Engineer: The target is the addiction module toxin RelE from Desulfitobacteriaceae: MRFYKGWNIIKIKYKNKKIQKQCTDYCLAKKDFGVQVAEKLFSLIEFINNACNLNDVAVIPTHHLHPLHGARNGEFSLDLGRRLGWRLIVIPLNDEGNKWDTNDISIIYKSTSVILVLEVSNHYE

The starting design is an antibody Fv: VH: QVQLVQSGAEVAKPGTSVKLSCKASGYLFTFAPAQWVKQRPGQGLEWIGTIIRSRGITGYAQKFQGKATLTADKSSKTVYMHLSSLASEDSAVYYCARSLNVQNPSFAYWGQGTSVTVSS VL: DIVMTQSHLSMSTSLGDPVSITCKASQDVLDGIAWYQQKPGQSPRRLIYSADIQSIGVPDRFTGSGAGTDFTFTISSVQAEDLAVYYCQQSYNPPFTFGGGTKLEIK

Modelled complex:
């Protein structure tokens, strides 16, 4: 029973059913994003599933985890094939289920236990 | 596009063992959990256990501790279930299934089932 | 272990009618519920996951709802090919326990 303790430390939630299906059905992801992006998306999600916190994700340069700014403040980007221009956009959530009210990235990366997936996008930020 | 193909029907004597296999065809992530399910004739579904080779995880329902042992090859495309000390109550259809990942553990793909008959 | 209870062992309905099958978890499972259809002589097939997400290729008449401990699976207009046993399963924490099943019969 307890052998699954720590099964998943960072919980992943989705903004809507469409993005949830895209991130939980590989055939749909391939259809919508192509095979290369779909493979990177599902591999990135598995990396997050193994991470203790977002620092583990951030220290891998190819992930390129970074905050977005302006109208997208509180949103963060992760690369899904940098030469392809695809990104996974997420909101790290605090213990109340809200955006962090700090801009201290060290606090956000250490303390986030839930991320909200907004979209998979080929739009450059 | 993923198909799970299970090994053929088994007829075994009480007290012996069998090893069932389940091979994925098509593309399957190496991290996809493998699941095993028992269904006795006319009965419901019982979860047996999970193997996630990439994480070094095996886990079993308490009822199947010591009865079932799950293994997988290095690619995780083929998984195995060893059933020991067979008795009449082990006569059932055994399904393998695959989940997407640890956060989505519902059983997305199912094998065709393997019938095990333990006869006196 | 989280016990999953389907209160009806069988239900009988007419073609074209709606039907709802309920499932109760002994503990909060959030949205960690899946619904499977097993037609006679066949393997189970996942129809719904995460309480209300349809699997790809599943007809729109199959829907799921609920959260926490109380879940409902609905067929909006029953078709002849829907003759099957329907199982709920919690997919929240192992052991991933199944409900006892509800057999749908078409009169």

How does it sit?

Analyst: All structures and outcomes here come from computation, so they are plausible but unconfirmed by measurement. Binder residues carry HC or LC, for heavy or light chain, and unprefixed residues are the target's. Numbering is sequential along each chain.

In CDR-H3, HC Q103 hydrogen-bonds to N49 and the backbone of I10 and I12, while HC V102 lies against W7. CDR-H1 covers Y26, F42 and E46, CDR-H2 meets Y4 and W7, and CDR-L2 follows the helix bearing K17, Q20 and K21.

Engineer: What happens with HC F31Y, HC V102I and LC P94M?

Analyst: The variant ranks worse, so the start remains the parent, our best design so far. HC Y31 adds contacts with F47 and N50, but HC I102 loses the valine's backbone hydrogen bond to W7 and its contact with N49. LC M94 meets F3 instead of Y4. The whole pose shifts, obscuring each change's part.

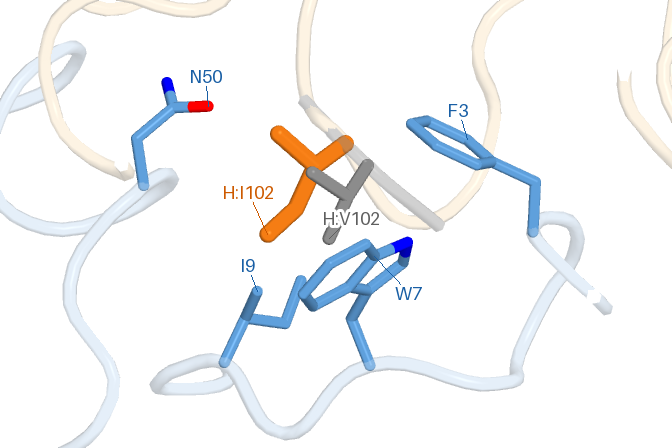
HC V102I near target F3, W7, I9 and N50, with the old side chain overlaid in gray, the new in orange and the target in blue. Throughout, dashed lines are the polar contacts of just the one model drawn; the text follows the consensus of the predictions, so the two can differ.

Engineer: And HC G59L, HC N104T and LC I53Y?

Analyst: This is a far poorer predicted binder, with no reliable pose. In the parent, HC G59 grazes F3 and Y4, HC N104 contacts T24, and LC I53 fits against K17, Q20 and K21. Leucine or tyrosine may crowd its site.

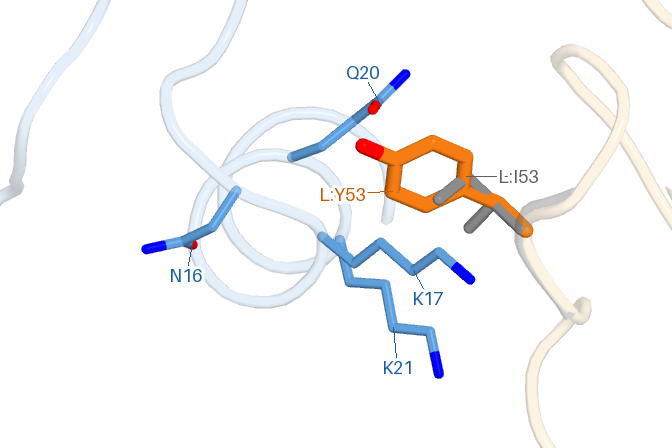
LC I53Y overlaid on the parent's pose, near target K17, Q20 and K21.

Engineer: What about HC P105M with LC N93S?

Analyst: It ranks far worse and cannot be placed with confidence. Neither original residue steadily touches the target, so contacts don't explain this. Proline restricts the backbone and might help shape CDR-H3.

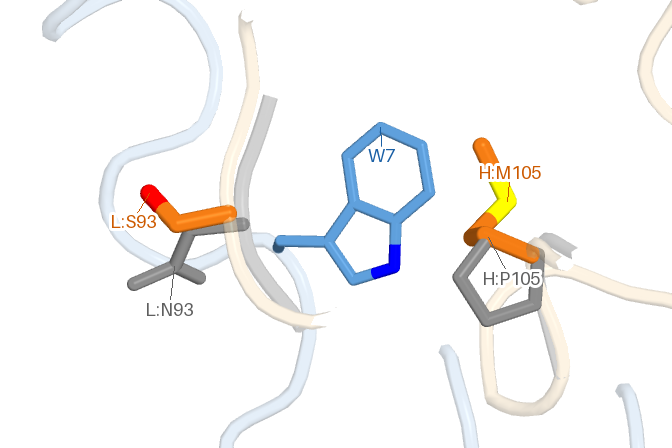
LC N93S and HC P105M overlaid on the parent's pose, near target W7.

Engineer: How do HC Y27N, HC T30K and LC I56F fare?

Analyst: They are predicted to be advantageous together, and all enter the parent. Where isoleucine rested against D25, LC F56 makes a backbone hydrogen bond to it and spreads over C27, L28 and K31, a patch that plausibly suits a broad nonpolar ring. HC N27 trades packing against Y26 for a hydrogen bond to E39, while HC K30 has no steady contact. Elsewhere, CDR-H2 gains contacts with F3 and W7, and HC V102 loses its W7 hydrogen bond and N49 contact. No single change can take the credit.

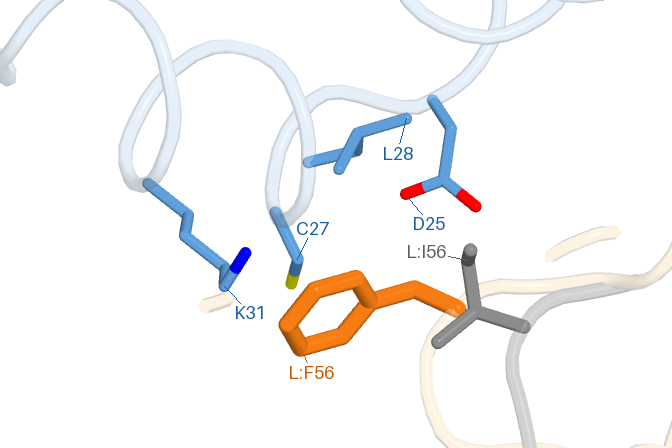
LC I56F beside target D25, C27, L28 and K31.

Engineer: Suppose we pair HC P105M with LC P94M?

Analyst: That variant is predicted to bind far worse, and its placement is uncertain. LC P94 lies against F3 in the parent, while HC P105 still lacks a steady partner. Both variants with HC P105M fare badly, which fits a structural role without proving one.

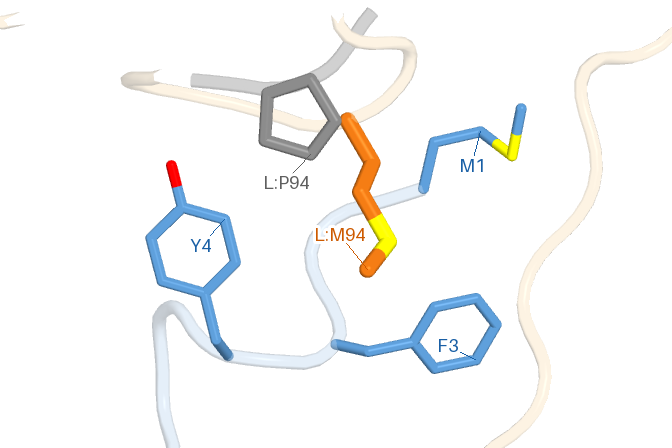
LC P94M beside target M1, F3 and Y4.

Engineer: And HC Q103V with LC P94I?

Analyst: The pair is predicted to be very damaging, leaving no dependable pose. Valine lacks the reach and the amide that let HC Q103 bond to I10, I12 and N49. That is a likely cause, though the LC change beside F3 may contribute.

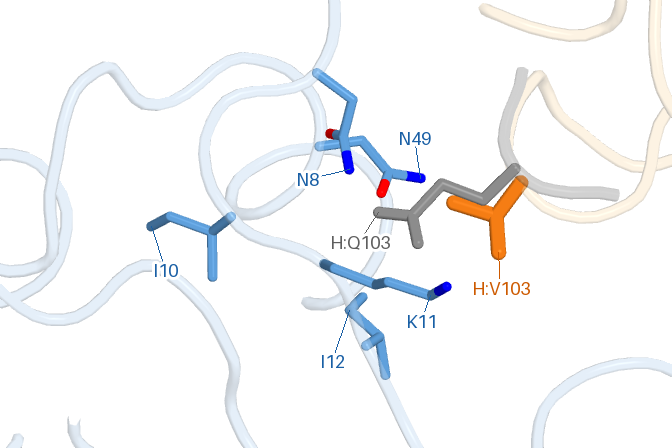
HC Q103V overlaid on the parent's pose, near target I10, I12 and N49.

Engineer: What do HC G59K and LC F56H do?

Analyst: They make a poorer predicted binder. LC H56 hydrogen-bonds to D25 and still touches C27, but loses L28 and K31, suggesting that a smaller, more polar ring covers this patch less well. HC K59 gives up glycine's faint contact with F3, and the bond from HC N27 to E39 also disappears.

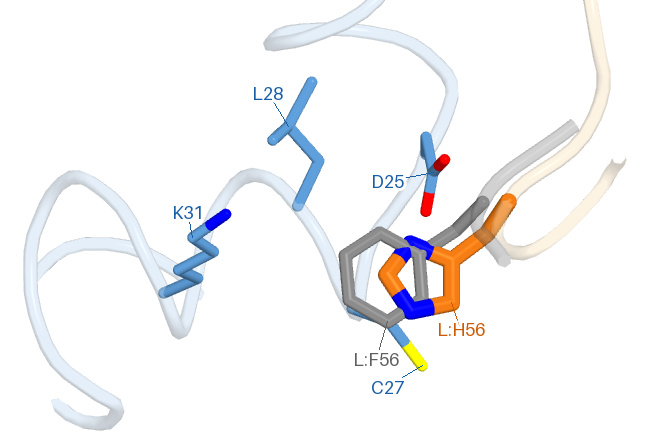
LC F56H beside target D25, C27, L28 and K31.

Engineer: How about LC S55V with LC P94M?

Analyst: This variant ranks better and becomes the parent. Local contacts hardly explain why: LC V55 only brushes K21 and D25, as serine did, and LC M94 touches F3 less than proline did. The benefit may be indirect, since HC I52 gains F3 and HC V102 regains N49. LC P94M also appears in poorer variants, so its company seems to matter.

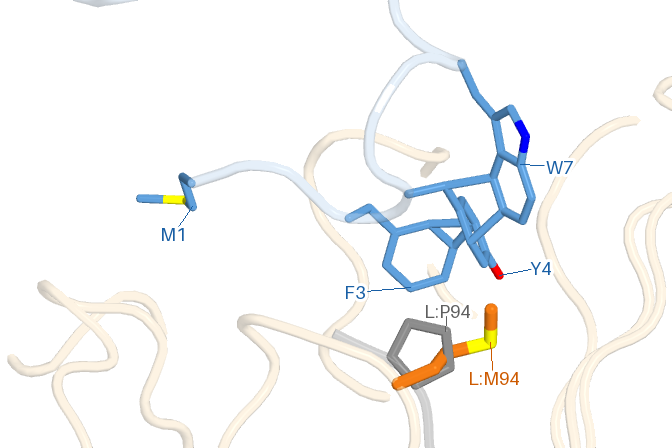
LC P94M beside target M1, F3, Y4 and W7.

Engineer: What comes of HC V102T and LC Q54G?

Analyst: The variant is predicted to bind worse. HC T102 exchanges valine's packing against F3, Y4 and N49 for contact with W7 and a hydrogen bond to N8, and HC I52 loses F3 and Y4. LC G54 keeps the backbone bond to K21, so the likelier problem is a hydroxyl among the target's aromatic rings.

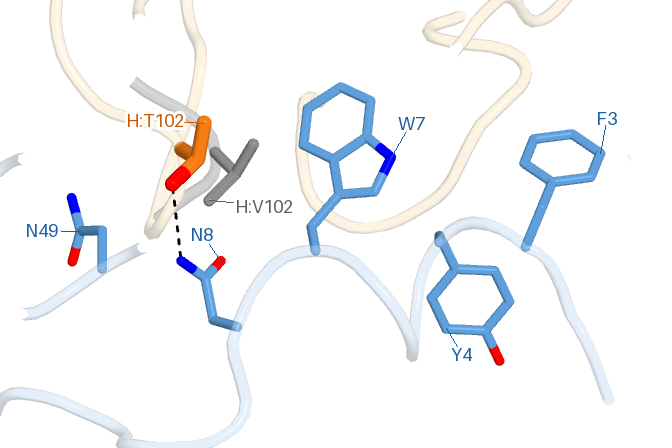
HC V102T beside target F3, Y4, W7, N8 and N49.

Engineer: And HC P33V with HC S54G?

Analyst: That gives a better predicted binder, and both changes carry forward. Neither new residue steadily touches the target, and the proline's contact with F3 goes. Elsewhere, HC F29 gains S43, HC K30 gains Y26 and HC N101 gains N49, while some packing against E46 and Y4 is lost. Removing a proline and adding a glycine may let the loops settle differently.

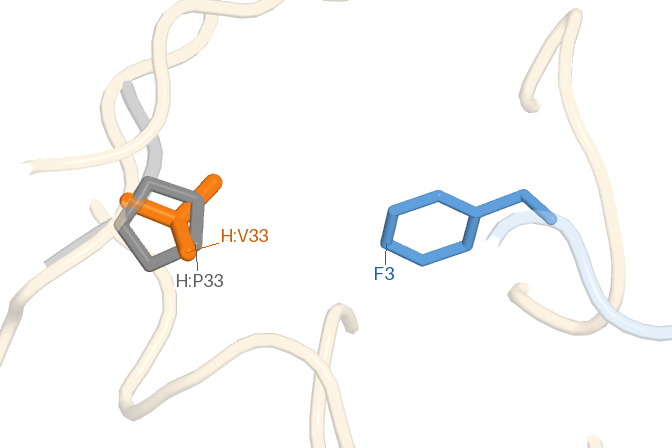
HC P33V beside target F3.

Engineer: What about HC V102L, LC L30N and LC F56E?

Analyst: Together they rank far worse, with no trustworthy pose. Glutamate puts a charge where LC F56 covers C27, L28 and K31, and leucine may be too large where HC V102 meets F3 and W7. LC L30 has no steady contact to lose.

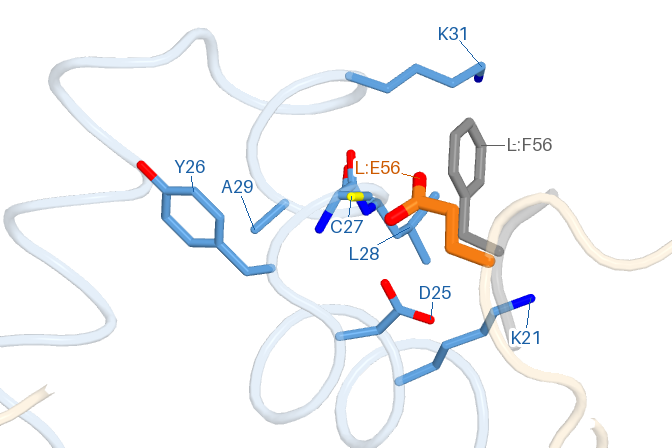
LC F56E overlaid on the parent's pose, near target D25, C27, L28 and K31.

Engineer: How does LC S50L with LC F56L compare?

Analyst: It is predicted to bind far worse, and its position is unresolved. Leucine cannot make the side-chain hydrogen bond from LC S50 to Q20, and it may cover less than the flat ring of LC F56. Either loss could matter.

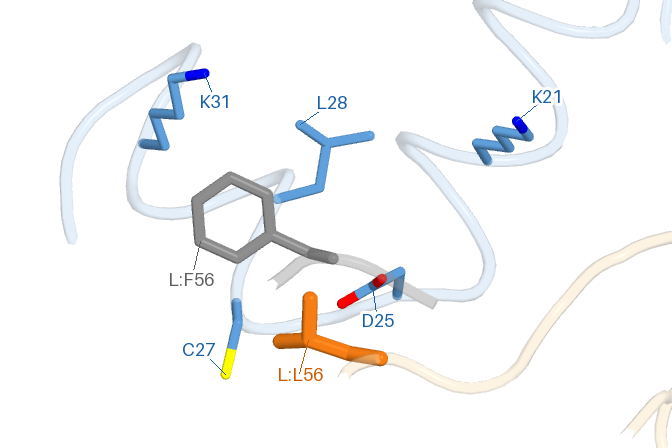
LC F56L beside target D25, C27, L28 and K31.

Engineer: And HC R55M with HC Q103Y?

Analyst: These are predicted to be highly damaging, and no clear pose emerges. In the parent, HC R55 lies against W7, and HC Q103 makes its hydrogen bonds amid Y4, I9, K11 and I12. A bulky tyrosine probably cannot reproduce that fit.

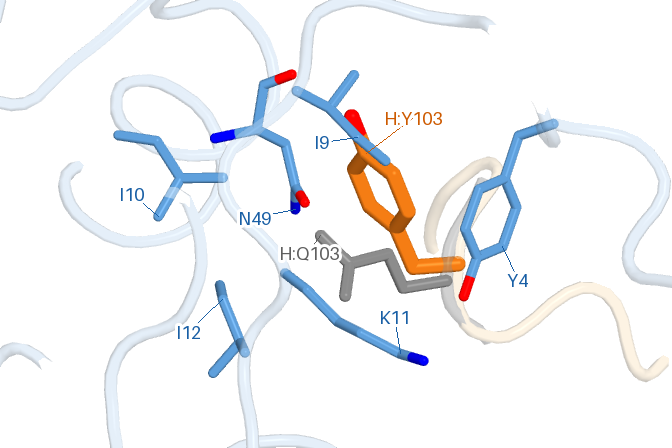
HC Q103Y overlaid on the parent's pose, near target Y4, I10, I12 and N49.

Engineer: What follows from LC D31N and LC I53K?

Analyst: A much poorer predicted binder, without a settled pose. LC D31N removes the charge behind a salt bridge to K17, while LC I53K puts a positive charge beside K17 and K21. Both plausibly suit this basic helix badly.

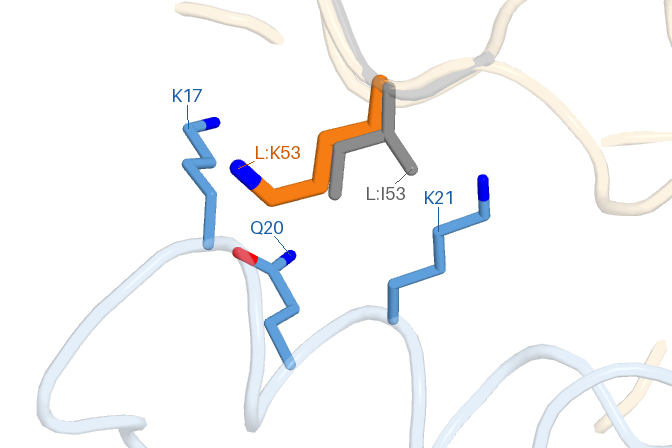
LC I53K overlaid on the parent's pose, near target K17, Q20 and K21.

Engineer: What about LC D31W, LC V55R and LC N93M?

Analyst: The variant ranks far worse and has no convincing placement. Tryptophan forfeits the K17 salt bridge, and arginine brings positive charge near K21. Methionine lacks the amide of LC N93, which in this parent hydrogen-bonds to the backbone of M1 and F3. Any of these could be responsible.

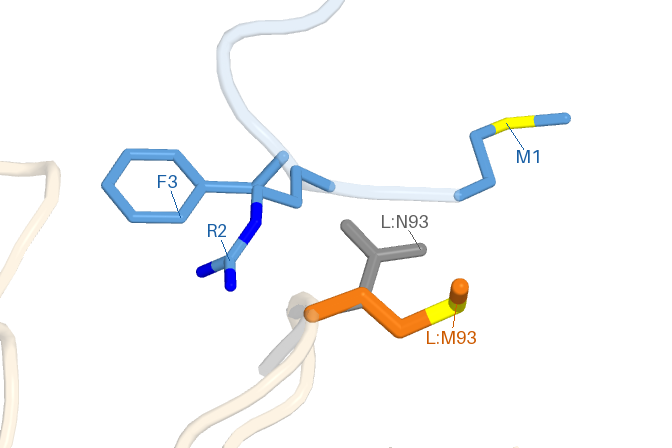
LC N93M overlaid on the parent's pose, near target M1, R2 and F3.

Engineer: And HC Q103Y with LC F96M?

Analyst: It is predicted to bind far worse. HC Y103 contacts N8 and bonds to its backbone, abandoning I10, I12 and N49. LC M96 loses the ring's contact with F3, and CDR-H1 loses packing against Y26, F42 and S43. Every variant replacing HC Q103 fares badly, though always with another change alongside.

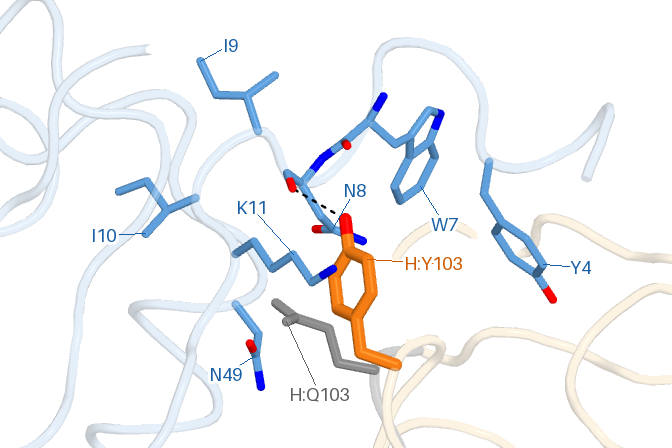
HC Q103Y beside target W7, N8, I10 and N49.

Engineer: Which design is best overall?

Analyst: The one carrying HC Y27N, HC T30K, HC P33V, HC S54G, LC S55V, LC I56F and LC P94M. It ranks far better than the start, with a confidently predicted interface.

Its sequence is: VH: QVQLVQSGAEVAKPGTSVKLSCKASGNLFKFAVAQWVKQRPGQGLEWIGTIIRGRGITGYAQKFQGKATLTADKSSKTVYMHLSSLASEDSAVYYCARSLNVQNPSFAYWGQGTSVTVSS VL: DIVMTQSHLSMSTSLGDPVSITCKASQDVLDGIAWYQQKPGQSPRRLIYSADIQVFGVPDRFTGSGAGTDFTFTISSVQAEDLAVYYCQQSYNMPFTFGGGTKLEIK

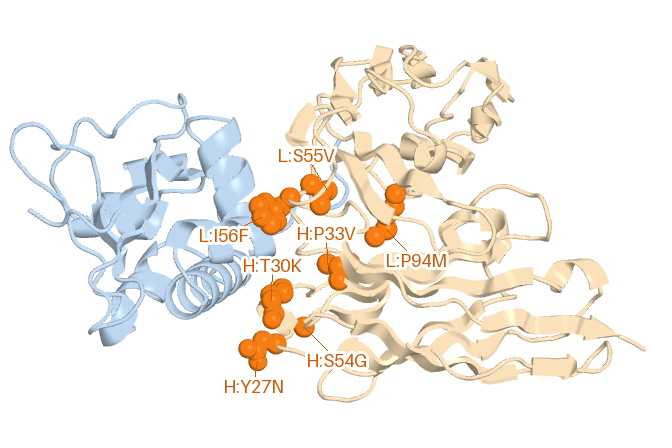
The final complex, with the target pale blue, the binder pale orange and side chains that differ from the start as orange spheres.

Engineer: So what does this target want from a binder?

Analyst: The changes come in groups, so individual preferences are inferred. The predictions favor glutamine at HC 103, bonding to N49 and the backbone of I10 and I12, and a compact, nonpolar valine at HC 102 against F3 and W7. They favor phenylalanine at LC 56 over C27, L28 and K31. Along the basic helix, they favor acidic LC D31 and LC D52 at K17, small polar LC S50 at Q20, and nonpolar LC I53. The target's N-terminus is met by the amide of LC N93 and the ring of LC F96, while hydrophobic HC F29 and HC L100 cover F42.

The predictions argue against replacing HC Q103 or HC P105, adding bulk or polarity at HC 102, shrinking or charging LC 56, and placing positive charge near K17 and K21.